Editing a minibinder against a MerR family regulator

The target is a MerR family DNA-binding transcriptional regulator from Gammaproteobacteria.

Target sequence: MADHSEFNIGELAREFGVTTRTIRHYEEIGLLQPMRRGQARIYSPADRTRLKLILRGKRLGFSLDESRAIVDLYDPARGNKEQLQALLARIQQQRDKLNAQLTDIKQMLSSLDDAEESCRKALKKARKQEKKQTKTQANKKGKT

Starting binder sequence: SMTLAEILRELEKLLPKLKKNKMDELYAQAAALYKEVEAGEREGASEETARELRYRFQDIVDEAHNRNKHFFDPSQ

Folding the sequences together gives this model.
């Protein structure tokens, strides 16, 4: 359907669901280096792969510097072994971070449960004290 | 990065091609941009203003290429 040897920026923006300004930003910071034909940006299949990897890193919560490090290891001639190893290591680091955050969230939810229980007990006690106080006040008024 | 003078030169080339390709809205955007870049060069635009003018130029280029894949092919 599209010419697989070249892509324009609009084609890549549509394919990956991003704006052309986002793709141009990646060029500005050195993550992409498309060819130029006049003022037009021409992206190769390798450029498309680099963009795909950048966006995957973003979805996984990597910083742009972390994504740059992984993208710079692109070496298909050697099966991308070093890149895949770096990616696996970063995925594990991100998983550990997210699990620690999940633990913190679970602890916070438990603390809310404890606070709610304490509040309900205190409210129940306060209602009993009000009933006892109204009963005592009615008894006082009844004595002459 | 392109200077404002370079952007003016490129817009001078782009405007007739946009008209020939009947991209009326984009032509209007390019014409408006030309006037703003011209004023910015004459008056000494701030770096922030110059950056925004370059982004708008790049947007027009990208859209022209998106609408016609051959827009920037050599015309011979």
């Amino acid at each position: 359907m599209a010419d697989h040897s070249e892509f324009n920026i609009g084609e890549l923006a549509r394919e990956f669901g991003v704006t052309t300004r986002t793709i141009r930003h990646y060029e500005e910071i050195g993550l992409l280096q498309p060819m130029r034909r006049g003022q037009a940006r021409i992206y190769s299949p390798a450029d498309r792969t680099r963009l795909k990897l950048i966006l995957r890193g973003k979805r996984l919560g990597f910083s742009l510097d972390e994504s740059r490090a992984i993208v710079d290891l692109y070496d298909p001639a050697r099966g991308n072994k070093e890149q895949l190893q770096a990616l696996l290591a970063r995925i594990q680091q991100q998983r550990d971070k997210l699990n620690a955050q999940l633990t913190d969230i679970k602890q916070m939810l438990s603390s809310l449960d404890d606070a709610e229980e304490s509040c309900r007990k205190a409210l129940k006690k306060a209602r009993k004290q009000e009933k006892k106080q109204t009963k005592t006040q009615a008894n006082k008024k009844g004595k002459t | 990065s392109m200077t404002l003078a370079e952007i003016l030169r490129e817009l001078e080339k782009l405007l007739p091609k946009l008209k020939k390709n009947k991209m009326d809205e984009l032509y209007a955007q390019a014409a408006a941009l030309y006037k703003e870049v011209e004023a910015g060069e004459r008056e000494g635009a701030s770096e922030e203003t110059a950056r925004e003018l370059r982004y708008r130029f790049q947007d027009i280029v990208d859209e022209a290429h998106n609408r016609n894949k051959h827009f920037f092919d050599p015309s011979q």

All structures and binding outcomes here are predicted from models of the binder with its target, rather than measured.

Q: In the binder's third helix, Gln58 hydrogen-bonds to and rests against target Arg24, while Phe72, in the following loop, lies against target Ala40. What happens with Gln58 to Met and Phe72 to Tyr?

A: Predicted binding is reduced, and the starting design remains the template for further edits. The variant has no reliable modelled placement. Losing the glutamine's hydrogen bond may matter, but so may the added hydroxyl at 72.

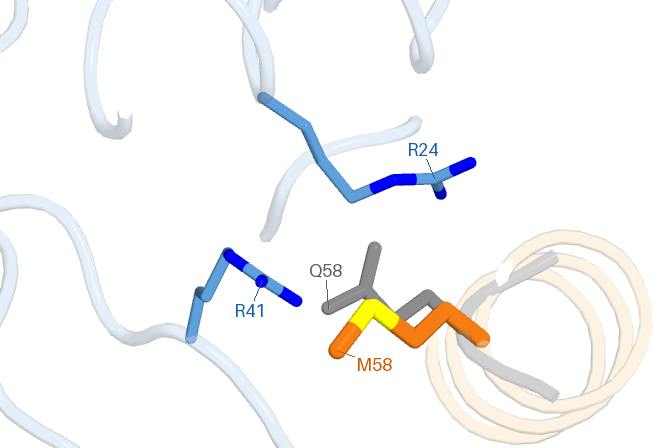
Gln58 to Met near target Arg24 and Arg41, with the old side chain gray, the new one orange and target residues blue. Dashes in these pictures mark polar contacts in a single prediction; the discussion ignores those that don't recur across predictions.

Q: Binder Asn66, in helix 3, hydrogen-bonds to target Arg14, and loop residue Lys69 forms a salt bridge with target Glu11. What follows from Asn66 to Ala and Lys69 to Pro?

A: This design underperforms in silico and is set aside. Ala66 only grazes target Asn8, Gly10 and Arg14, and Pro69 has no consistent partner. Giving up both polar links is a plausible cause.

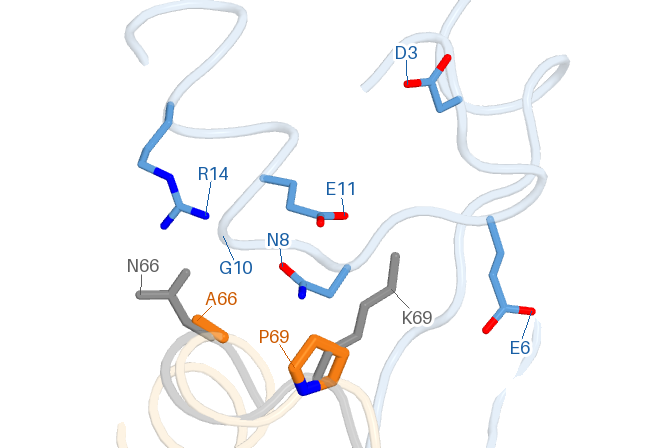
Asn66 to Ala and Lys69 to Pro, near target Asn8, Gly10, Glu11 and Arg14.

Q: Binder Gln58 and Asn66 hydrogen-bond to target Arg24 and Arg14, respectively. How does a design with Gln58 to Tyr and Asn66 to Asp fare?

A: The pair is expected to enhance affinity, and this becomes the template. Tyr58 lies against Arg24 and hydrogen-bonds to target Gln39, while Asp66 forms a salt bridge with Arg14. Aromatic rings and carboxylates both suit arginine, so either edit could be responsible. The gain comes even though binder Met2, Asp62 and His65 lose, respectively, packing on target Gln39, a salt bridge to Arg41 and a backbone hydrogen bond to Asn8.

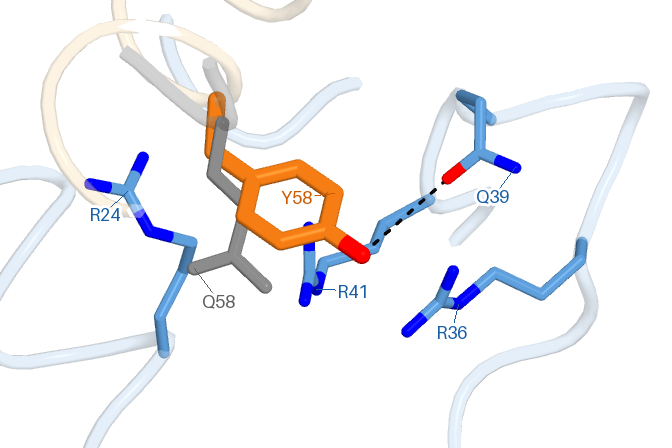
Gln58 to Tyr, near target Arg24, Arg36, Gln39 and Arg41.

Q: In the new template, Asp66 pairs with target Arg14, and binder Lys69 no longer has a stable contact. What about Asp66 to Glu and Lys69 to Ala?

A: The predicted effect is strongly negative, so the template stays. Glu66 keeps the salt bridge, Ala69 has no lasting partner, and binder Phe72 gains contact with target Gln39. These contacts do not explain the drop.

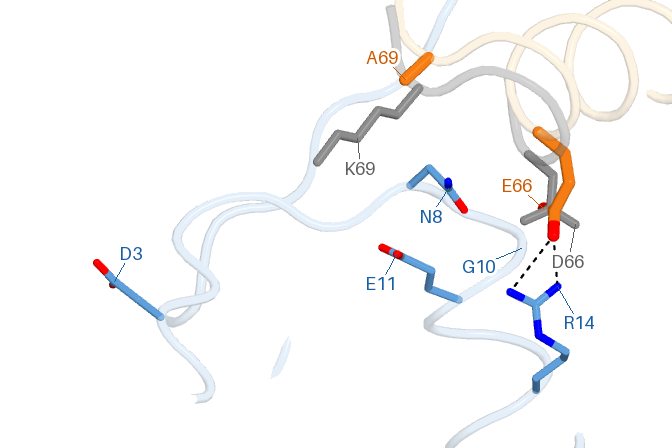
Asp66 to Glu and Lys69 to Ala, near target Asn8, Glu11 and Arg14.

Q: Binder Glu10, in helix 1, and Val61, in helix 3, both press against Gln39 in a target loop. What comes of Glu10 to Ala and Val61 to Thr?

A: The design scores far below the template and is dropped, with no dependable pose to inspect. Alanine shortens one side chain and threonine makes the other more polar, so the packing around Gln39 may suffer from either side.

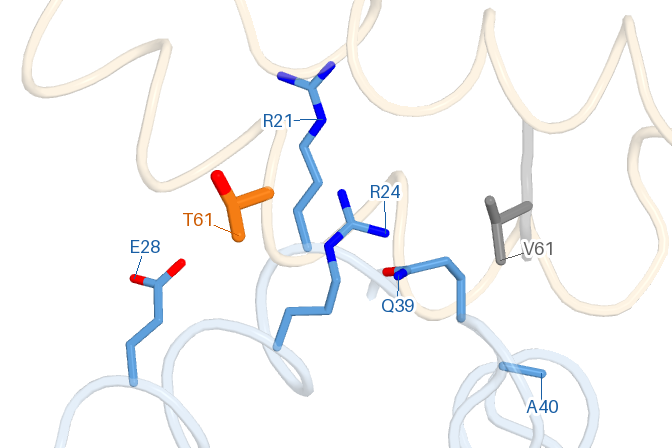
Val61 to Thr near target Gln39 and Ala40, with the variant overlaid on the earlier design's pose.

Q: Glu52, in the binder's helix 3, forms a salt bridge with target Arg21, while binder Lys69 has no regular partner. What is the effect of Glu52 to Arg and Lys69 to Phe?

A: Predicted binding is greatly reduced, and neither edit is kept. Arg52 makes no sustained contact, binder Tyr55 leaves Arg21, and Tyr58 loses its hydrogen bond to target Gln39. Phe69 does settle against target Glu6, Phe7 and Asn8, and His65 regains its bond to Asn8. Placing a positive charge near Arg21 probably costs more than these contacts return.

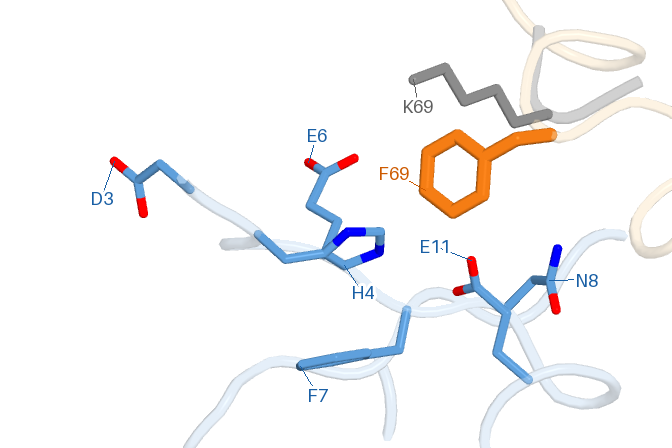
Lys69 to Phe, near target Glu6, Phe7 and Asn8.

Q: Binder Asp66 is salt-bridged to target Arg14, and Phe72 covers target Ala40. How do Asp66 to Met and Phe72 to Ile compare?

A: They are expected to reduce affinity sharply and are discarded. The binder's position becomes uncertain. Methionine cannot pair with arginine's charge, and isoleucine lacks a flat ring, so either loss could contribute.

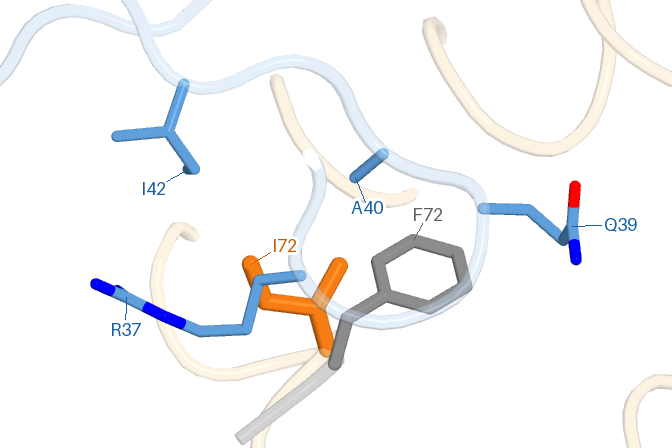
Phe72 to Ile, near target Arg37, Gln39, Ala40 and Ile42.

Q: In helix 3, binder Tyr55 leans on target Arg21 and Val61 on target Gln39. What happens with Tyr55 to Asp and Val61 to Ile?

A: Predicted binding is improved, and both edits enter the template. Asp55 still touches Arg21 and adds a salt bridge and a backbone hydrogen bond with target Arg24. Ile61 keeps the Gln39 contact with a slightly larger side chain. Extra negative charge between two arginines is a likely benefit, though its share cannot be separated from the isoleucine's.

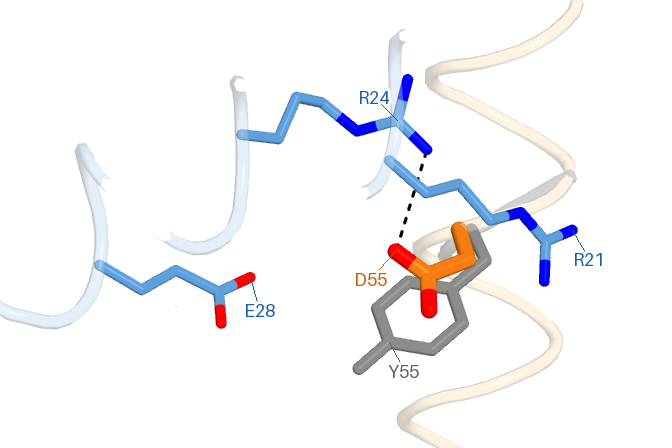
Tyr55 to Asp, near target Arg21, Arg24 and Glu28.

Q: Binder Glu10 touches target Gln39, and Asp59, in helix 3, forms salt bridges with both target Arg21 and Arg24. What follows from Glu10 to Ile and Asp59 to Gly?

A: The design underperforms badly in silico, leaving the template in place. No trustworthy pose emerges. Glycine removes a carboxylate shared by two arginines and tends to destabilize helices, which makes it a suspect, although Ile10 may contribute.

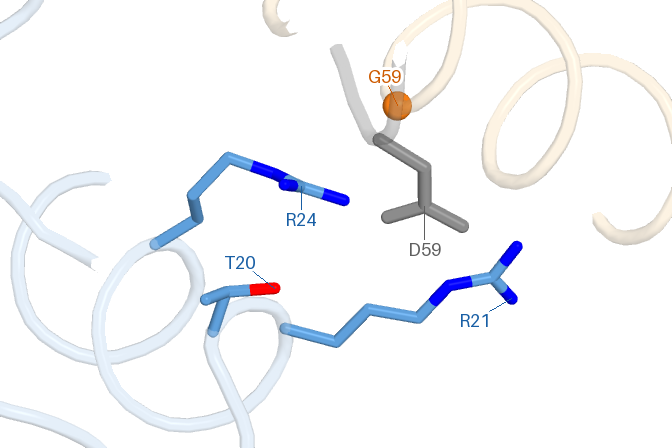
Asp59 to Gly near target Thr20, Arg21 and Arg24, with the variant superimposed on the earlier design's pose.

Q: Met2, in the binder's opening loop, only brushes target Gln39, while Ile61 sits against it. What about Met2 to Leu and Ile61 to Leu?

A: The predicted effect is heavily negative, and the edits are not carried forward. The modelled binder moves, leaving Leu2 faintly touching target Arg95, Asn99 and Leu102, and Leu61 near target Leu98 and Gln101. Binder Phe57 and His65 lose their contacts with target Gln39 and Ala40. Leucine branches farther from the backbone than valine or isoleucine and may fit poorly at 61, but Leu2 is not ruled out.

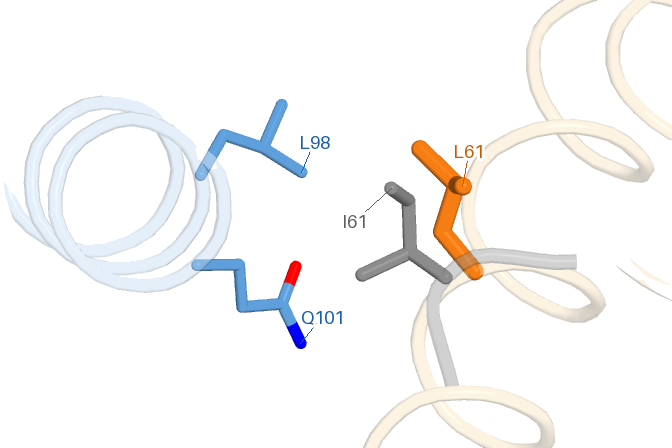
Ile61 to Leu near target Leu98 and Gln101, with the old binder overlaid on the new pose.

Q: Binder Asp55 touches target Arg21 and holds Arg24 through a salt bridge and a backbone hydrogen bond, while Phe72 rests on target Ala40. What comes of Asp55 to Thr and Phe72 to Trp?

A: This design scores far below the template and is set aside. Thr55 keeps only the Arg21 contact, and binder Glu52 loses its salt bridge to that arginine. Trp72 spreads across target Arg37, Gln39 and Ala40. Weaker charge pairing is a likely cause, though the bulkier ring could also be a burden.

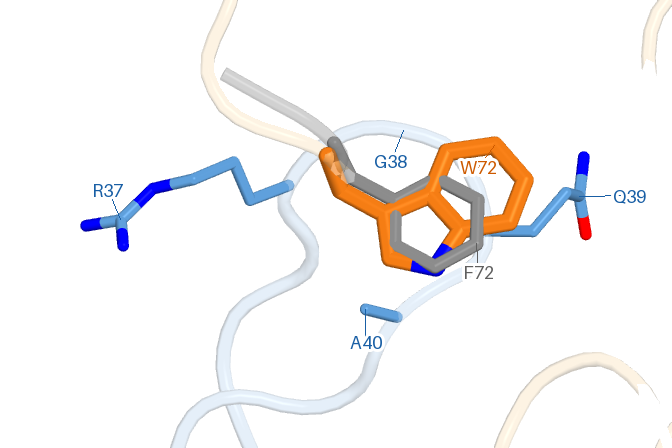
Phe72 to Trp, near target Arg37, Gly38, Gln39 and Ala40.

Q: Binder Tyr58 lies against target Arg24, and Asp59 bridges Arg21 and Arg24. How does a design with Tyr58 to Leu and Asp59 to Gly fare?

A: Predicted binding is much reduced, so the template holds. The complex cannot be modelled with confidence. Arg24 loses an aromatic neighbor and a charged partner together. Both designs with Gly59 fall steeply, which suggests that the aspartate matters, though each has a second edit.

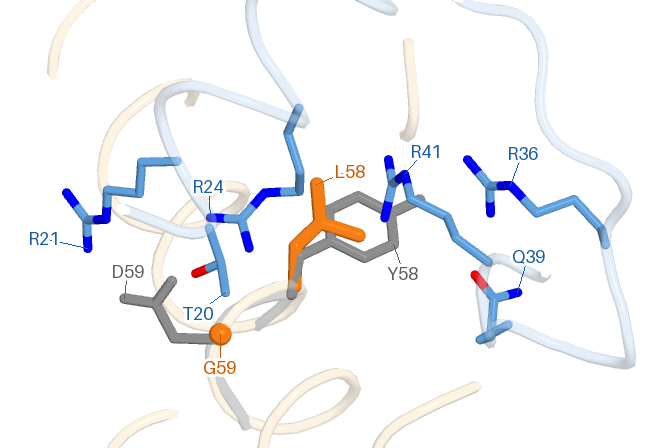
Tyr58 to Leu and Asp59 to Gly near target Arg21, Arg24 and Gln39, with the variant placed on the earlier design's pose.

Q: Binder Ile61 contacts target Gln39, and its neighbor Asp62 touches target Ile9 and pairs with Arg24. What is the effect of Ile61 to Pro and Asp62 to Ala?

A: The pair is expected to reduce affinity greatly and is dropped. There is no convincing bound arrangement. Proline probably disrupts the helix that carries most of the interface, and alanine cannot make the salt bridge.

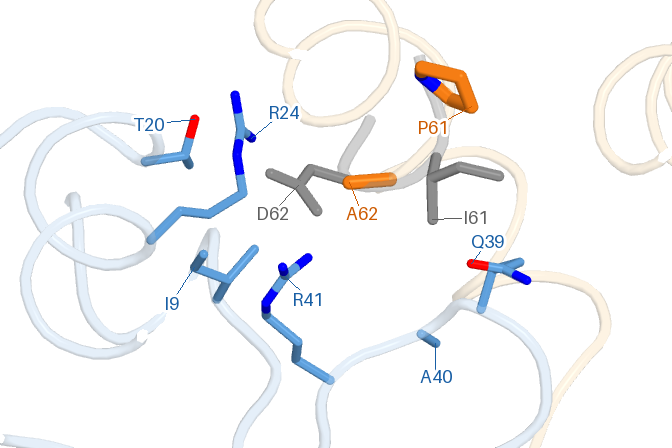
Ile61 to Pro and Asp62 to Ala near target Ile9, Arg24 and Gln39, with the variant overlaid on the earlier design's pose.

Q: Binder Asp62 contacts target Ile9 and Arg24, and Asp66 is salt-bridged to target Arg14. What happens with Asp62 to Glu and Asp66 to Asn?

A: The design underperforms by a wide margin in silico and is not kept. Yet Glu62 retains Ile9 and Arg24, hydrogen-bonds to target Thr20 and forms a salt bridge with Arg41. Binder Met2 and Ile61 also gain contacts with target Gln39 and Ala40, respectively. Asn66 offers Arg14 only a hydrogen bond, so the lost charge may matter, but the contacts alone hardly account for so large a fall.

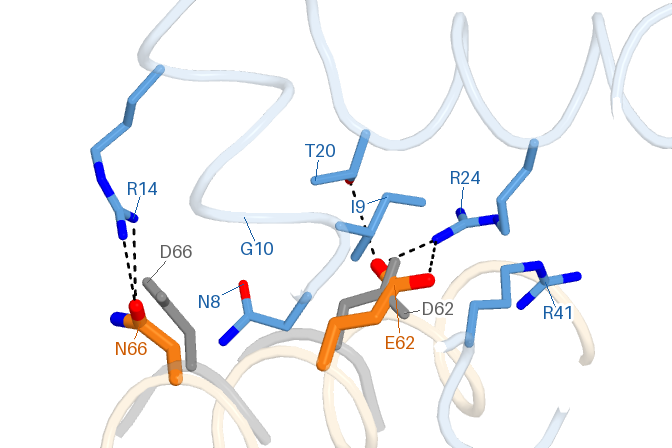
Asp62 to Glu and Asp66 to Asn, near target Ile9, Arg14, Thr20, Arg24 and Arg41.

Q: Binder Glu10 rests on target Gln39, and Tyr58 on target Arg24. What follows from Glu10 to Ser and Tyr58 to Trp?

A: Predicted binding is essentially unchanged, and the template is retained. Ser10 hydrogen-bonds to Gln39, and Trp58 lies against both Arg24 and target Arg41. Binder Asp62 regains its Arg41 salt bridge, while Phe57 leaves Gln39. Position 58 seems to accept a larger aromatic ring, though the two edits might offset each other.

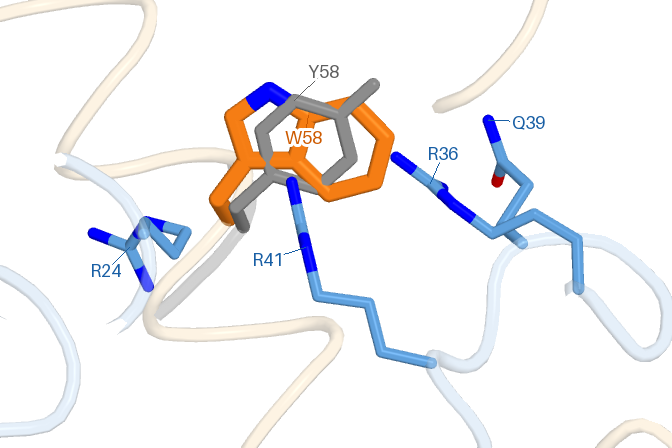
Tyr58 to Trp, near target Arg24, Arg36, Gln39 and Arg41.

Q: Binder Glu10 contacts target Gln39, while Arg56, in helix 3, just skims target Arg21. What about Glu10 to Asp and Arg56 to Tyr?

A: The predicted effect is negative, and the template stands. Asp10 hydrogen-bonds to Gln39, and Tyr56 remains marginal to Arg21. Binder Glu52 loses its salt bridge to Arg21, which may explain the decline.

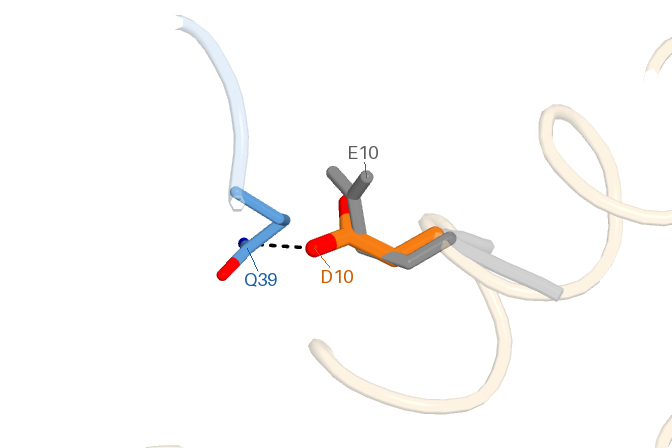
Glu10 to Asp, beside target Gln39.

The best design overall carries Tyr55 to Asp, Gln58 to Tyr, Val61 to Ile and Asn66 to Asp. It scores far above the starting design in silico, and its interface is modelled with confidence.

Final binder sequence: SMTLAEILRELEKLLPKLKKNKMDELYAQAAALYKEVEAGEREGASEETARELRDRFYDIIDEAHDRNKHFFDPSQ

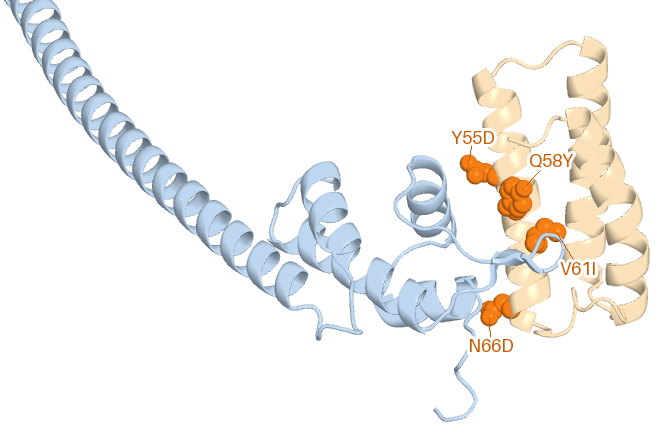
The whole final complex, with the target pale blue, the binder pale orange and side chains that differ from the start shown as orange spheres.

Against this target, the predictions favor an acidic face on the binder's third helix, matched to the target's arginines. Glu52 pairs with Arg21, Asp55 and Asp62 with Arg24, Asp59 with both, and Asp66 with Arg14. In the following loop, Asp73 pairs with target Arg37.

They also favor an aromatic side chain at binder position 58, tyrosine or possibly tryptophan, against target Arg24. Around the target's Gln39, the best design uses Glu10, Phe57 and a beta-branched hydrophobic residue, Ile61. Binder His65 packs against target Asn8 and Ala40, and Phe72 also covers Ala40. Every design replacing Phe72 is predicted to bind less well.

The predictions argue against neutralizing or reversing the acidic residues of helix 3, lengthening Asp62 or Asp66 to glutamate, and putting glycine or proline into that helix. Extra contacts alone do not ensure better predicted binding. Because every design changes two residues, these preferences are inferences from pairs rather than isolated effects.